# Side-chain changes in a minibinder against a DUF4097 domain-containing protein

The binder covers the N-terminal stretch of a DUF4097 domain-containing protein, a surface of short strands and loops where hydrophobic side chains lie among polar and charged ones. All structures and binding outcomes described here are computed, and none comes from an experiment.

Target sequence: MITLEVQKGKIDTSNGSINIKNLVMKNEFEIDTSNGTVKVGKTNAAGYDLSTSNGHITVEGKNKSDEFEKNTSAENVLSIDTSNGNIYVN

Starting design, an 88-residue minibinder: SPGIKIIDAGKIIELEIKELSDNKLKVEYEDENGNKHKEIVDVDEASENADEVYEELEKEAKKEGKSVATLVIPLNGIPVYIFFIQDN

Predicted starting complex, target first:
Amino acid sequence: MITLEVQKGKIDTSNGSINIKNLVMKNEFEIDTSNGTVKVGKTNAAGYDLSTSNGHITVEGKNKSDEFEKNTSAENVLSIDTSNGNIYVN
Amino acid sequence: SPGIKIIDAGKIIELEIKELSDNKLKVEYEDENGNKHKEIVDVDEASENADEVYEELEKEAKKEGKSVATLVIPLNGIPVYIFFIQDN
């Protein structure tokens, strides 16, 4: 599908898996859910702050434990936090 | 309403989406002029034709030099499709 383009953003849900196929962000974008898998297909994010309490994180097809941080001082950091669910970022 | 919401948003500076209840999402956004917009998505059934709606929107948006962004958020087991029509 087509690109969601924002300067910054936040998605806050309690129960639901979130799927964004292509995300362009100038500044931070934050996704918080309690129960759900979060998938971001493509992004221009320069940094990542990903965390799940009960789940797995996969970045570019490679498994990361239940936390993954990269370049968190960047201007456009993608932050994803779920309690129960997996996180996939390609 | 079916789980489809269409928002002609222009250029989005800031976007916030929050689950209000089992059947309501709040979509707030700030446009390039600093105006803030609030939309409530009230959902009680799944859409059967979200792909067809997307294709029609993309066709119309292209005529105006715009694009359509798709965001899918499940709400109480119902996939909610939010289509943003954005200026290029």
């Amino acid at each position: 599908m087509i690109t969601l383009e924002v300067q910054k953003g936040k998605i806050d849900t309690s129960n639901g898996s979130i799927n964004i196929k292509n995300l362009v962000m100038k500044n931070e974008f934050e996704i918080d859910t309690s129960n759900g898998t979060v998938k971001v297909g493509k992004t221009n994010a320069a940094g990542y702050d990903l965390s799940t309490s009960n789940g797995h994180i996969t970045v570019e097809g490679k498994n990361k434990s239940d936390e993954f941080e990269k370049n968190t001082s960047a201007e456009n950091v993608l932050s994803i936090d779920t309690s129960n669910g997996n996180i996939y970022v390609n | 309403s079916p789980g489809i919401k269409i928002i002609d948003a222009g250029k989005i500076i800031e976007l916030e989406i929050k689950e209000l209840s089992d059947n309501k999402l709040k979509v707030e956004y700030e446009d390039e002029n600093g105006n803030k917009h609030k939309e409530i998505v009230d959902v009680d059934e799944a859409s059967e034709n979200a792909d067809e709606v997307y294709e029609e929107l993309e066709k119309e948006a292209k005529k105006e030099g715009k694009s359509v962004a798709t965001l899918v958020i499940p709400l109480n087991g119902i996939p909610v499709y939010i289509f943003f029509i954005q200026d290029n």

In the starting model, the binder's strand 2 pairs through its backbone with target residues 7 to 12, while strand 5 pairs with target N19. Helix 1 and strand 6 add contacts near the target's N-terminus. Each mutant is built on the running best and compared with it. Residues belong to the binder unless marked as the target's.

## S67H

For S67H, binding to the target is predicted to be higher. Serine at this strand 5 position makes no lasting contact, whereas the longer histidine reaches the backbone of target T3 and hydrogen-bonds to it. That added anchor plausibly explains the gain, and the mutant becomes the running best.

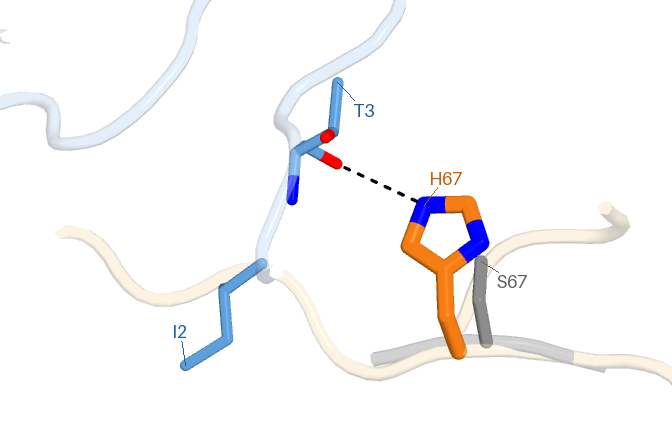
S67H beside target I2 and T3, with the old side chain in gray, the new one in orange and the target's residues in blue. Here and below, any dashes link polar atoms that lie close in one sampled model; only those that persist from model to model count as bonds in the text.

## E14L and E16R

Predicted binding after E14L and E16R is about the same. On strand 2, leucine rests against target K8 as glutamate did, and position 16 only grazes target K10 before and after. Charge pairing with these lysines therefore seems to matter little. Neither change is kept.

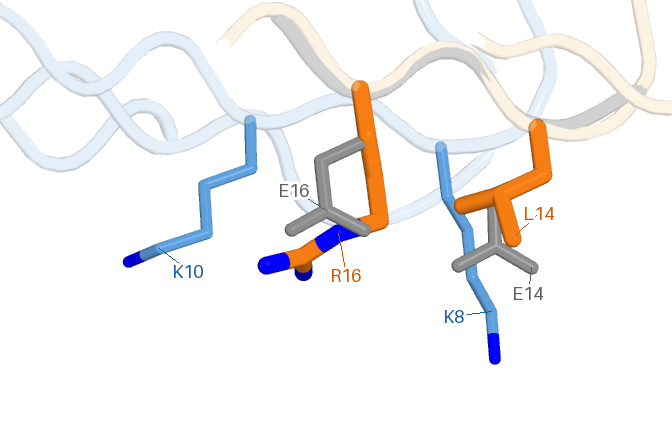
E14L and E16R with target K8 and K10.

## L15E

For the L15E variant, binding to the target probably deteriorates sharply. L15 lies against target L4 and V6, and its backbone pairs with target K8 and K10. With glutamate, the binder cannot be placed reliably. The likely cost is a charge forced against hydrophobic side chains, and leucine stays.

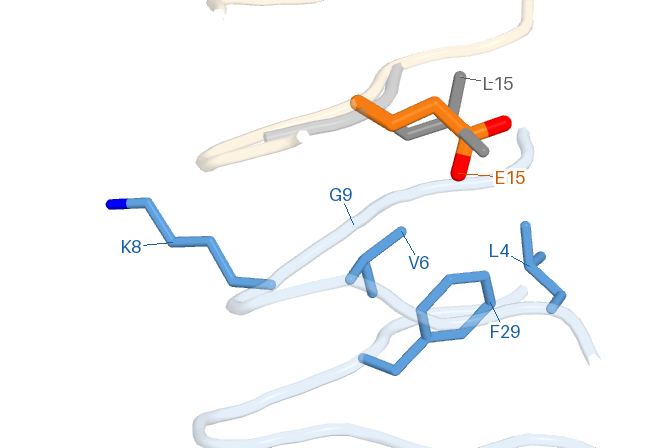
L15E among target L4, V6, K8, G9 and F29.

## L15D

The computed outcome of L15D is a strongly destabilized complex, again without a dependable binding geometry. Aspartate is close to leucine in size but cannot supply its nonpolar contact with target L4 and V6. The rejection of both acids suggests that this site needs a hydrophobic residue.

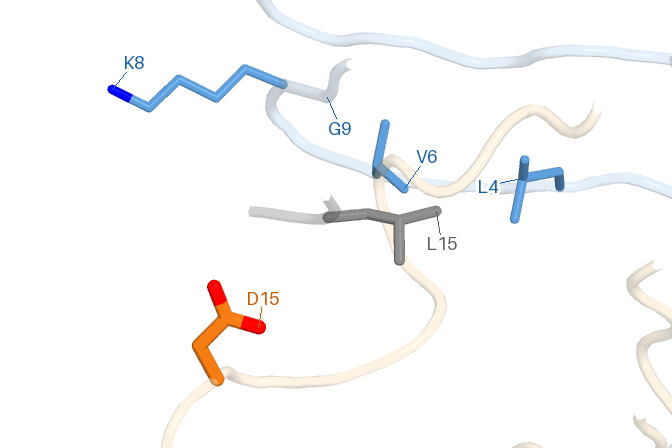
L15D laid onto the earlier design's pose, with target L4, V6, K8 and G9.

## I17A and K18R

Together, I17A and K18R likely disfavor complex formation. Alanine keeps the backbone bonds to target K10 and D12 and still meets target I11, while position 18 remains marginal to target D12. A methyl group buries less surface than isoleucine, which may explain the loss, although the changes are not separated. Both are discarded.

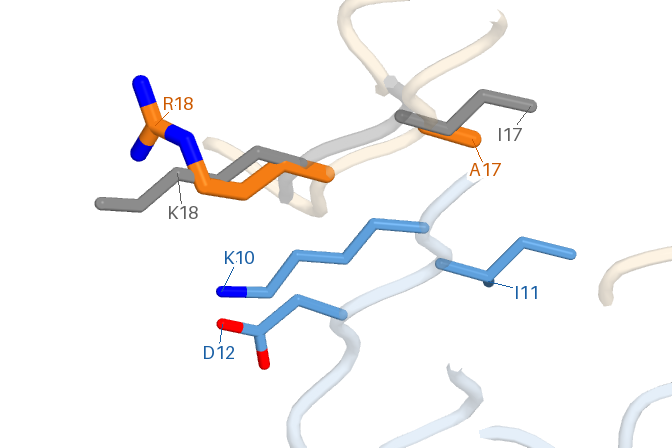
I17A and K18R with target K10, I11 and D12.

## E14W, E16P, Y54Q and Q86R

For E14W, E16P, Y54Q and Q86R, predicted binding is much lower, and the binder's placement becomes uncertain. Previously, E14 met target K8, Y54 met target I2, and Q86 hydrogen-bonded to the backbone of target E5. Proline at 16 could also distort the pairing strand. No single change can be blamed, and none is retained.

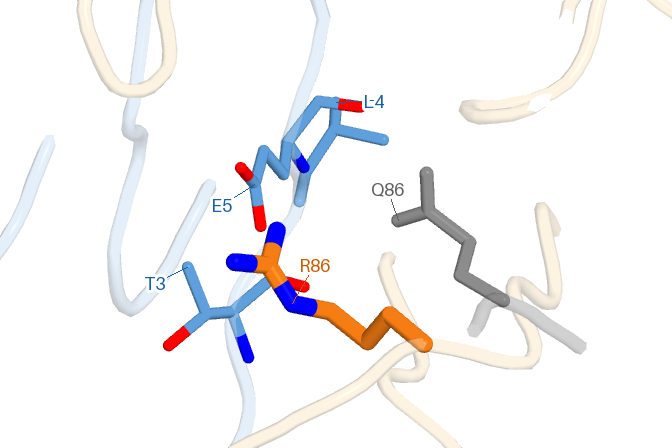
Q86R laid onto the earlier design's pose, with target T3, L4 and E5.

## I12F and H67V

Binding after I12F and H67V is expected to be weaker, and the model settles on no trustworthy arrangement. I12, in the loop before strand 2, had touched target V6 and paired with the backbone of target Q7. Phenylalanine may crowd that site, while valine cannot reproduce the histidine's hydrogen bond to target T3. The running best stands.

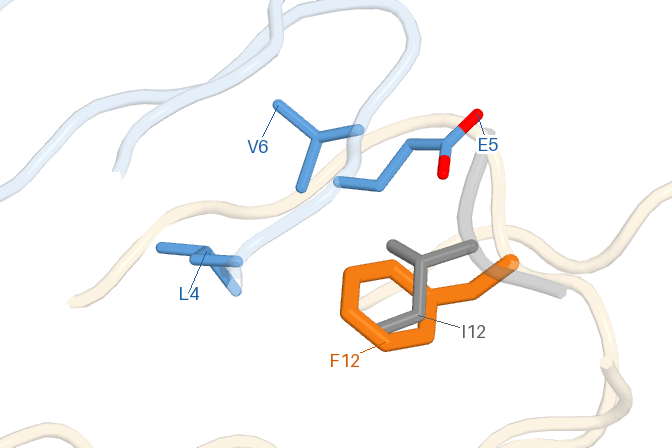
I12F beside target L4, E5 and V6.

## E19Q and V72E

For the variant with E19Q and V72E, binding probably improves greatly. Q19 keeps the contacts with target D12, T13 and S14 and adds a hydrogen bond to the backbone of target N15. Unlike glutamate, its amide can donate hydrogen bonds and brings no negative charge near target D12.

On strand 5, V72 only brushed the target, whereas E72 bonds to both the backbone and side chain of target N19. Either change may contribute. Both are carried forward, although I12 loses its backbone bond to target Q7.

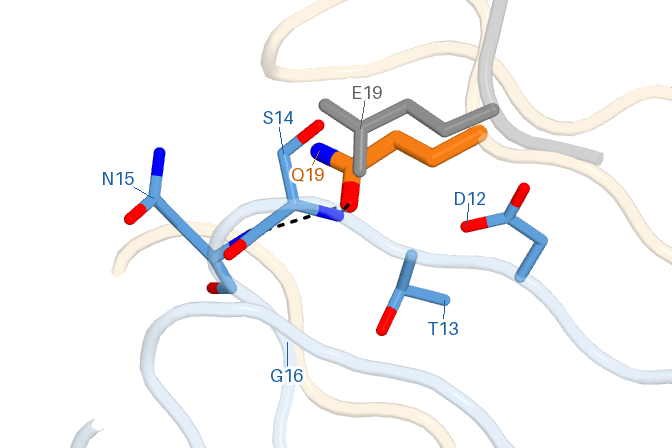
E19Q with target D12, T13, S14, N15 and G16.

## I12K and Q19S

The predicted outcome of I12K and Q19S is a far less stable complex. Lysine gives up the hydrophobic contact with target V6, and serine, probably too short, loses the bond to target N15. Despite new contacts elsewhere, I13 loses its backbone bond to target K8 and L15 leaves target L4. The mutant is set aside.

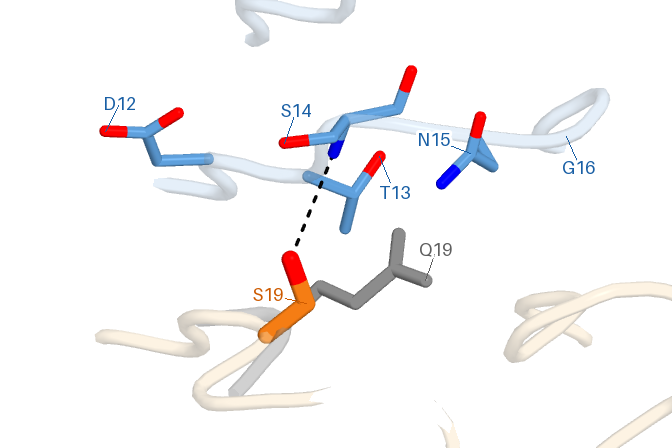
Q19S with target D12, T13, S14, N15 and G16.

## Q19E and F84Y

The pair Q19E and F84Y likely disfavors complex formation strongly. Restoring glutamate removes contacts with target T13 and N15, while tyrosine on strand 6 still meets target L4. H67, A69 and E72 also lose interactions. This fits a preference for the amide at 19, though the added hydroxyl at 84 could share responsibility. Neither change is adopted.

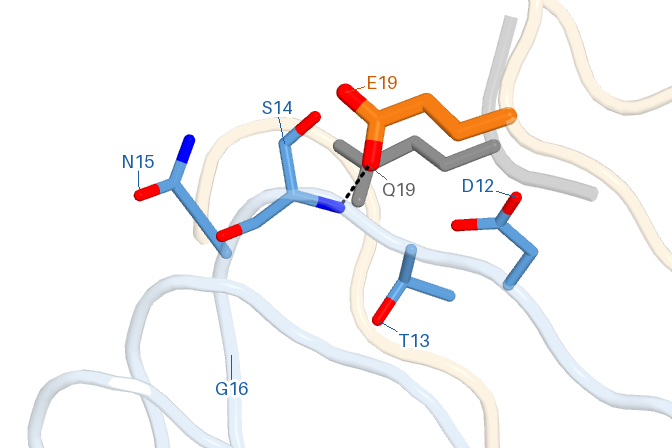
Q19E with target D12, T13, S14, N15 and G16.

## E28T and E72Y

For E28T and E72Y, modelled binding is higher. Position 28, on strand 3, stays out of the interface. Tyrosine preserves the backbone pairing with target N19 and lays its ring against that residue in place of glutamate's side-chain bond, while F84 loses touch with target L4. These contacts do not clearly explain the gain. The mutant becomes the running best.

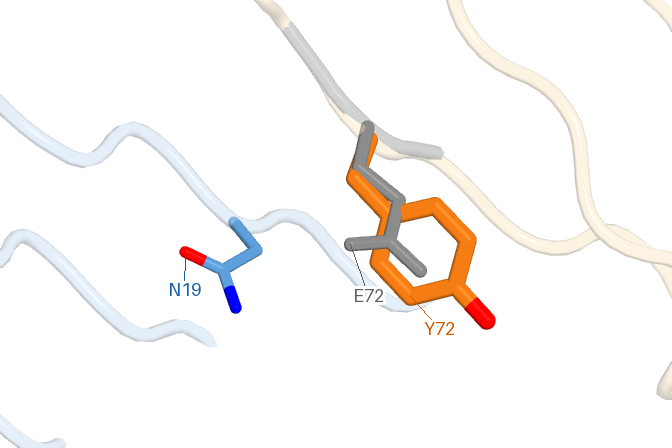
E72Y beside target N19.

## I17V and Q86K

Predicted binding after I17V and Q86K is much weaker, with no reliable placement of the binder. Valine offers target I11 less surface, and lysine replaces the amide that bonded to the backbone of target E5. Since the earlier mutant with the even smaller alanine at 17 stayed docked, suspicion falls on Q86K, without proof. Both changes are dropped.

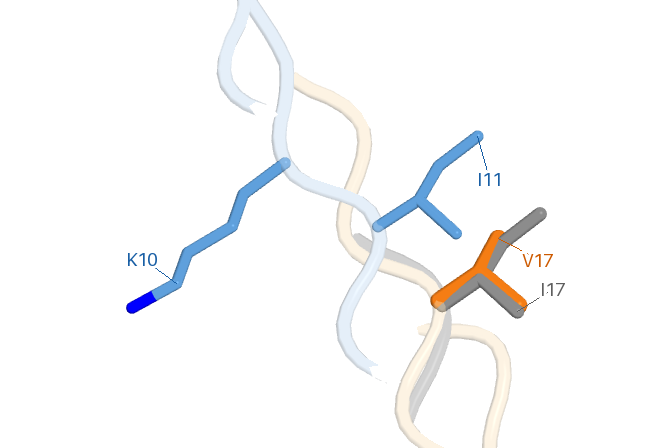
I17V with target K10 and I11.

## I12W and L75W

For the variant with I12W and L75W, binding probably deteriorates severely. W12 extends beyond target V6 to target Q7, V24 and K26, while position 75 remains peripheral. However, I13, L15 and H67 lose contacts with target Q7, L4 and T3, respectively. The added bulk may displace the binder from a better fit, and the running best is unchanged.

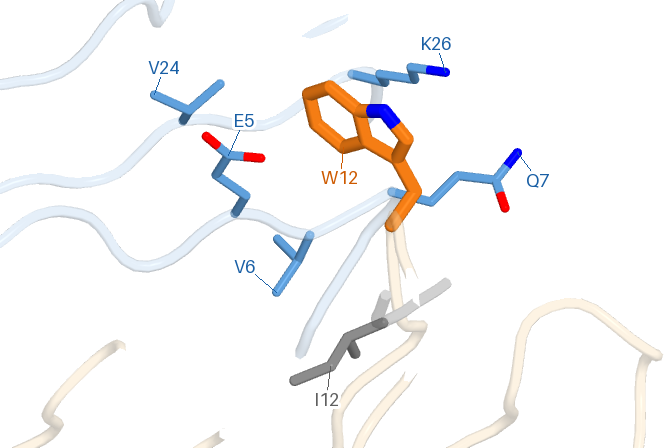
I12W among target E5, V6, Q7, V24 and K26.

## L15V, Y54H, E58D and Y72N

The computed outcome of L15V, Y54H, E58D and Y72N is a destabilized complex. Valine keeps the strand pairing and target V6 but trades target L4 for target F29. On helix 1, H54 scarcely reaches target I2, and the shorter D58 loses the bond to the backbone of target M1. N72 retains only backbone pairing with target N19. These losses may add up, and the set is not kept.

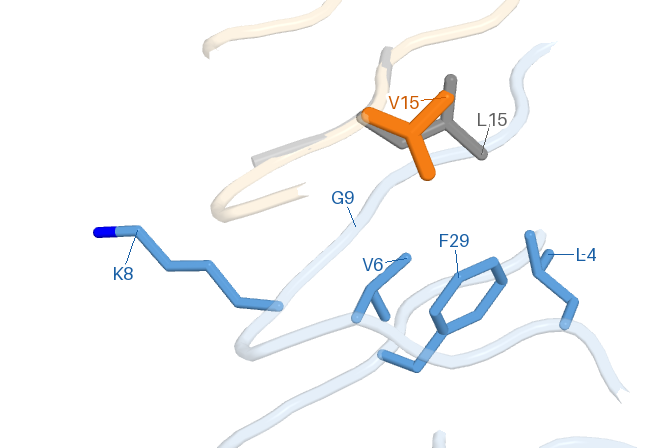
L15V among target L4, V6, K8, G9 and F29.

## E16V and T70P

E16V with T70P likely favors complex formation. Valine, like glutamate, hardly meets target K10, though its branched side chain suits a strand. On strand 5, proline settles against target I2, which threonine only skimmed. Q19 also gains a bond to the side chain of target N15, and F84 regains target L4. The nonpolar contact at 70 is a plausible contributor, and both changes are carried forward.

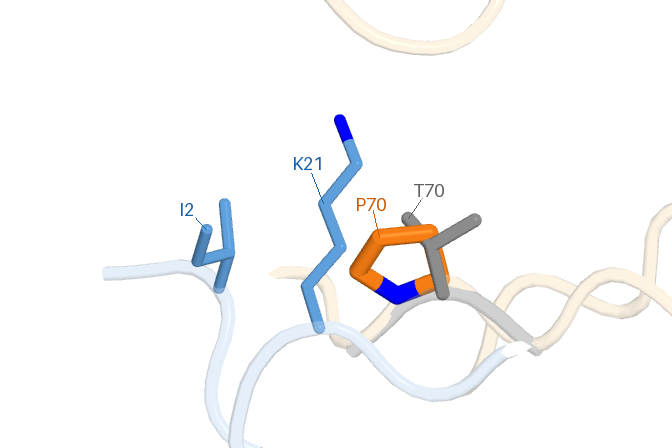
T70P with target I2 and K21.

## I12N and V68F

For I12N and V68F, binding is predicted to be far lower. Asparagine hydrogen-bonds to target K26 but abandons target V6 and Q7, and I13 loses its backbone bond to target K8. F68 gains backbone bonds to target M1 and T3, which apparently do not compensate. As with I12K, a polar residue at 12 accompanies frayed strand pairing. The mutant is discarded.

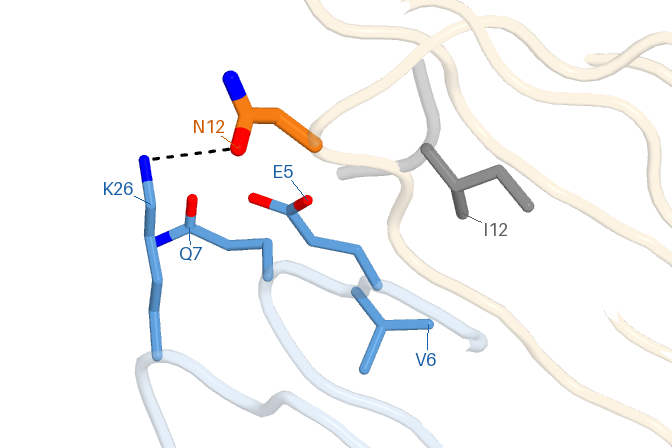
I12N among target E5, V6, Q7 and K26.

## I13E, Y54F, Y72E and P74V

Binding after I13E, Y54F, Y72E and P74V is expected to be stronger. E13 keeps isoleucine's contacts with target Q7 and K8, and E72 restores the side-chain bond to target N19. V74 preserves the pairing with target S17 and suits a strand better than proline. Yet F54 draws back from target I2 and N76 loses a backbone bond to target N15, so the contacts leave the gain largely unexplained. This mutant becomes the running best.

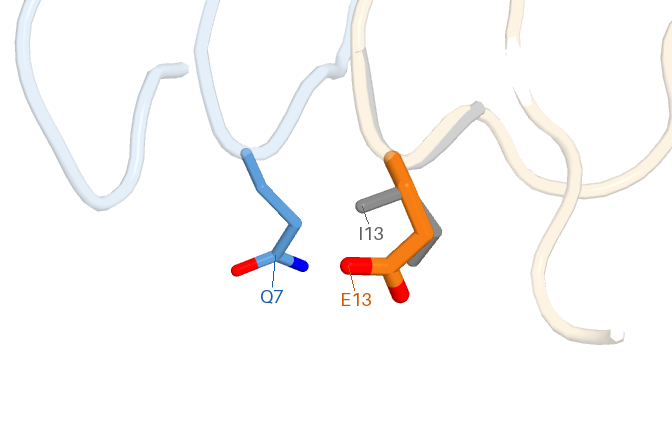
I13E beside target Q7.

## V74I and Q86W

For the variant with V74I and Q86W, binding probably deteriorates greatly. Isoleucine pairs with target S17 as valine did. Tryptophan leans on target E5 but loses glutamine's hydrogen bond, and E58 and H67 lose theirs to target M1 and T3. Bulk at 86 may pry this end of the interface open. Neither change is retained.

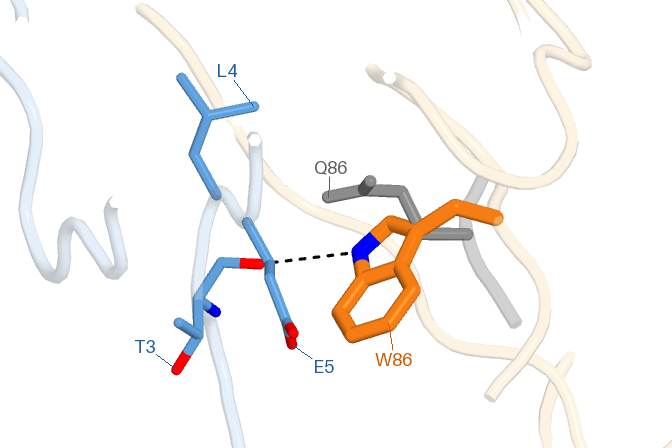
Q86W with target T3, L4 and E5.

## E14S, Q19T, H67N and L71F

The predicted outcome of E14S, Q19T, H67N and L71F is a severely destabilized complex. S14 still meets target K8, and F71 adds target I18 to leucine's contacts with target I11 and I20. However, T19 no longer bonds to target N15, N67 loses the bond to target T3, and E58 loses that to target M1. These losses may outweigh the extra packing, and the running best remains.

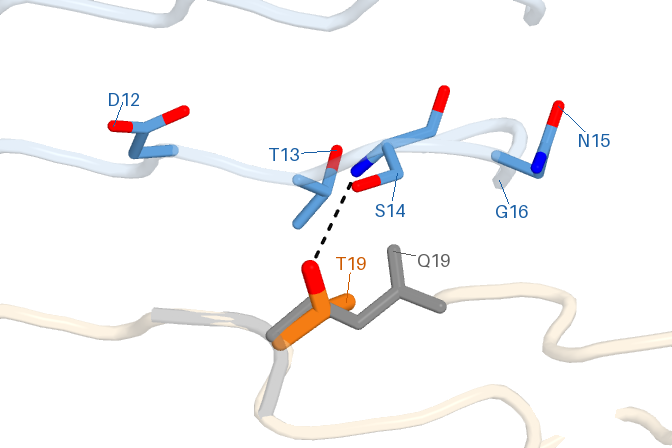
Q19T with target D12, T13, S14, N15 and G16.

## The final design and what the target favors

The best design overall carries I13E, E16V, E19Q, E28T, Y54F, S67H, T70P, V72E and P74V. It is predicted to bind far better than the starting design, with a confidently modelled interface.

Final sequence: SPGIKIIDAGKIEELVIKQLSDNKLKVTYEDENGNKHKEIVDVDEASENADEVFEELEKEAKKEGKHVAPLEIVLNGIPVYIFFIQDN

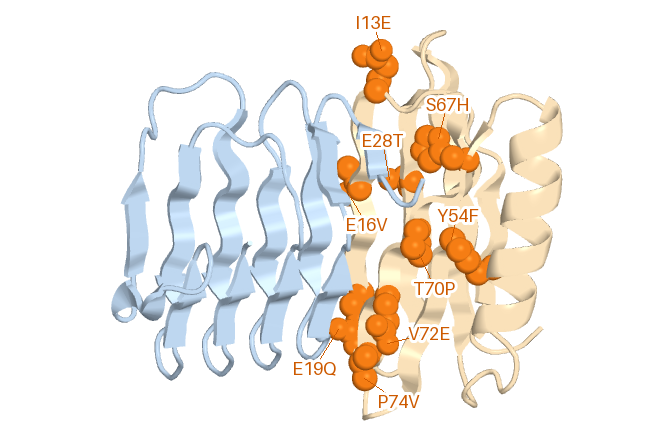
The whole final complex, with the target in pale blue, the binder in pale orange and the side chains that differ from the start as orange spheres.

The predictions favor a binder that pairs backbone to backbone with the target along strands 2 and 5 and covers its hydrophobic residues with closely fitting side chains. Leucine at 15, against target L4 and V6, has the most direct support. The better designs also keep I12 against target V6, I17 and L71 against target I11, and A69 and F84 against target L4, and they add P70 against target I2.

Around these contacts, the predictions favor polar side chains long enough to reach the target's backbone: Q19 for target S14 and N15, H67 for target T3, E58 for target M1 and Q86 for target E5. Position 72 accommodates glutamate or tyrosine against target N19, and positions 14 and 16 tolerate some variety.

The clearest thing to avoid is an acid at 15. With less certainty, because they come with other changes, the predictions also disfavor polar or aromatic residues at 12, smaller residues at 17, short or acidic ones at 19, replacement of H67, and basic or bulky residues at 86.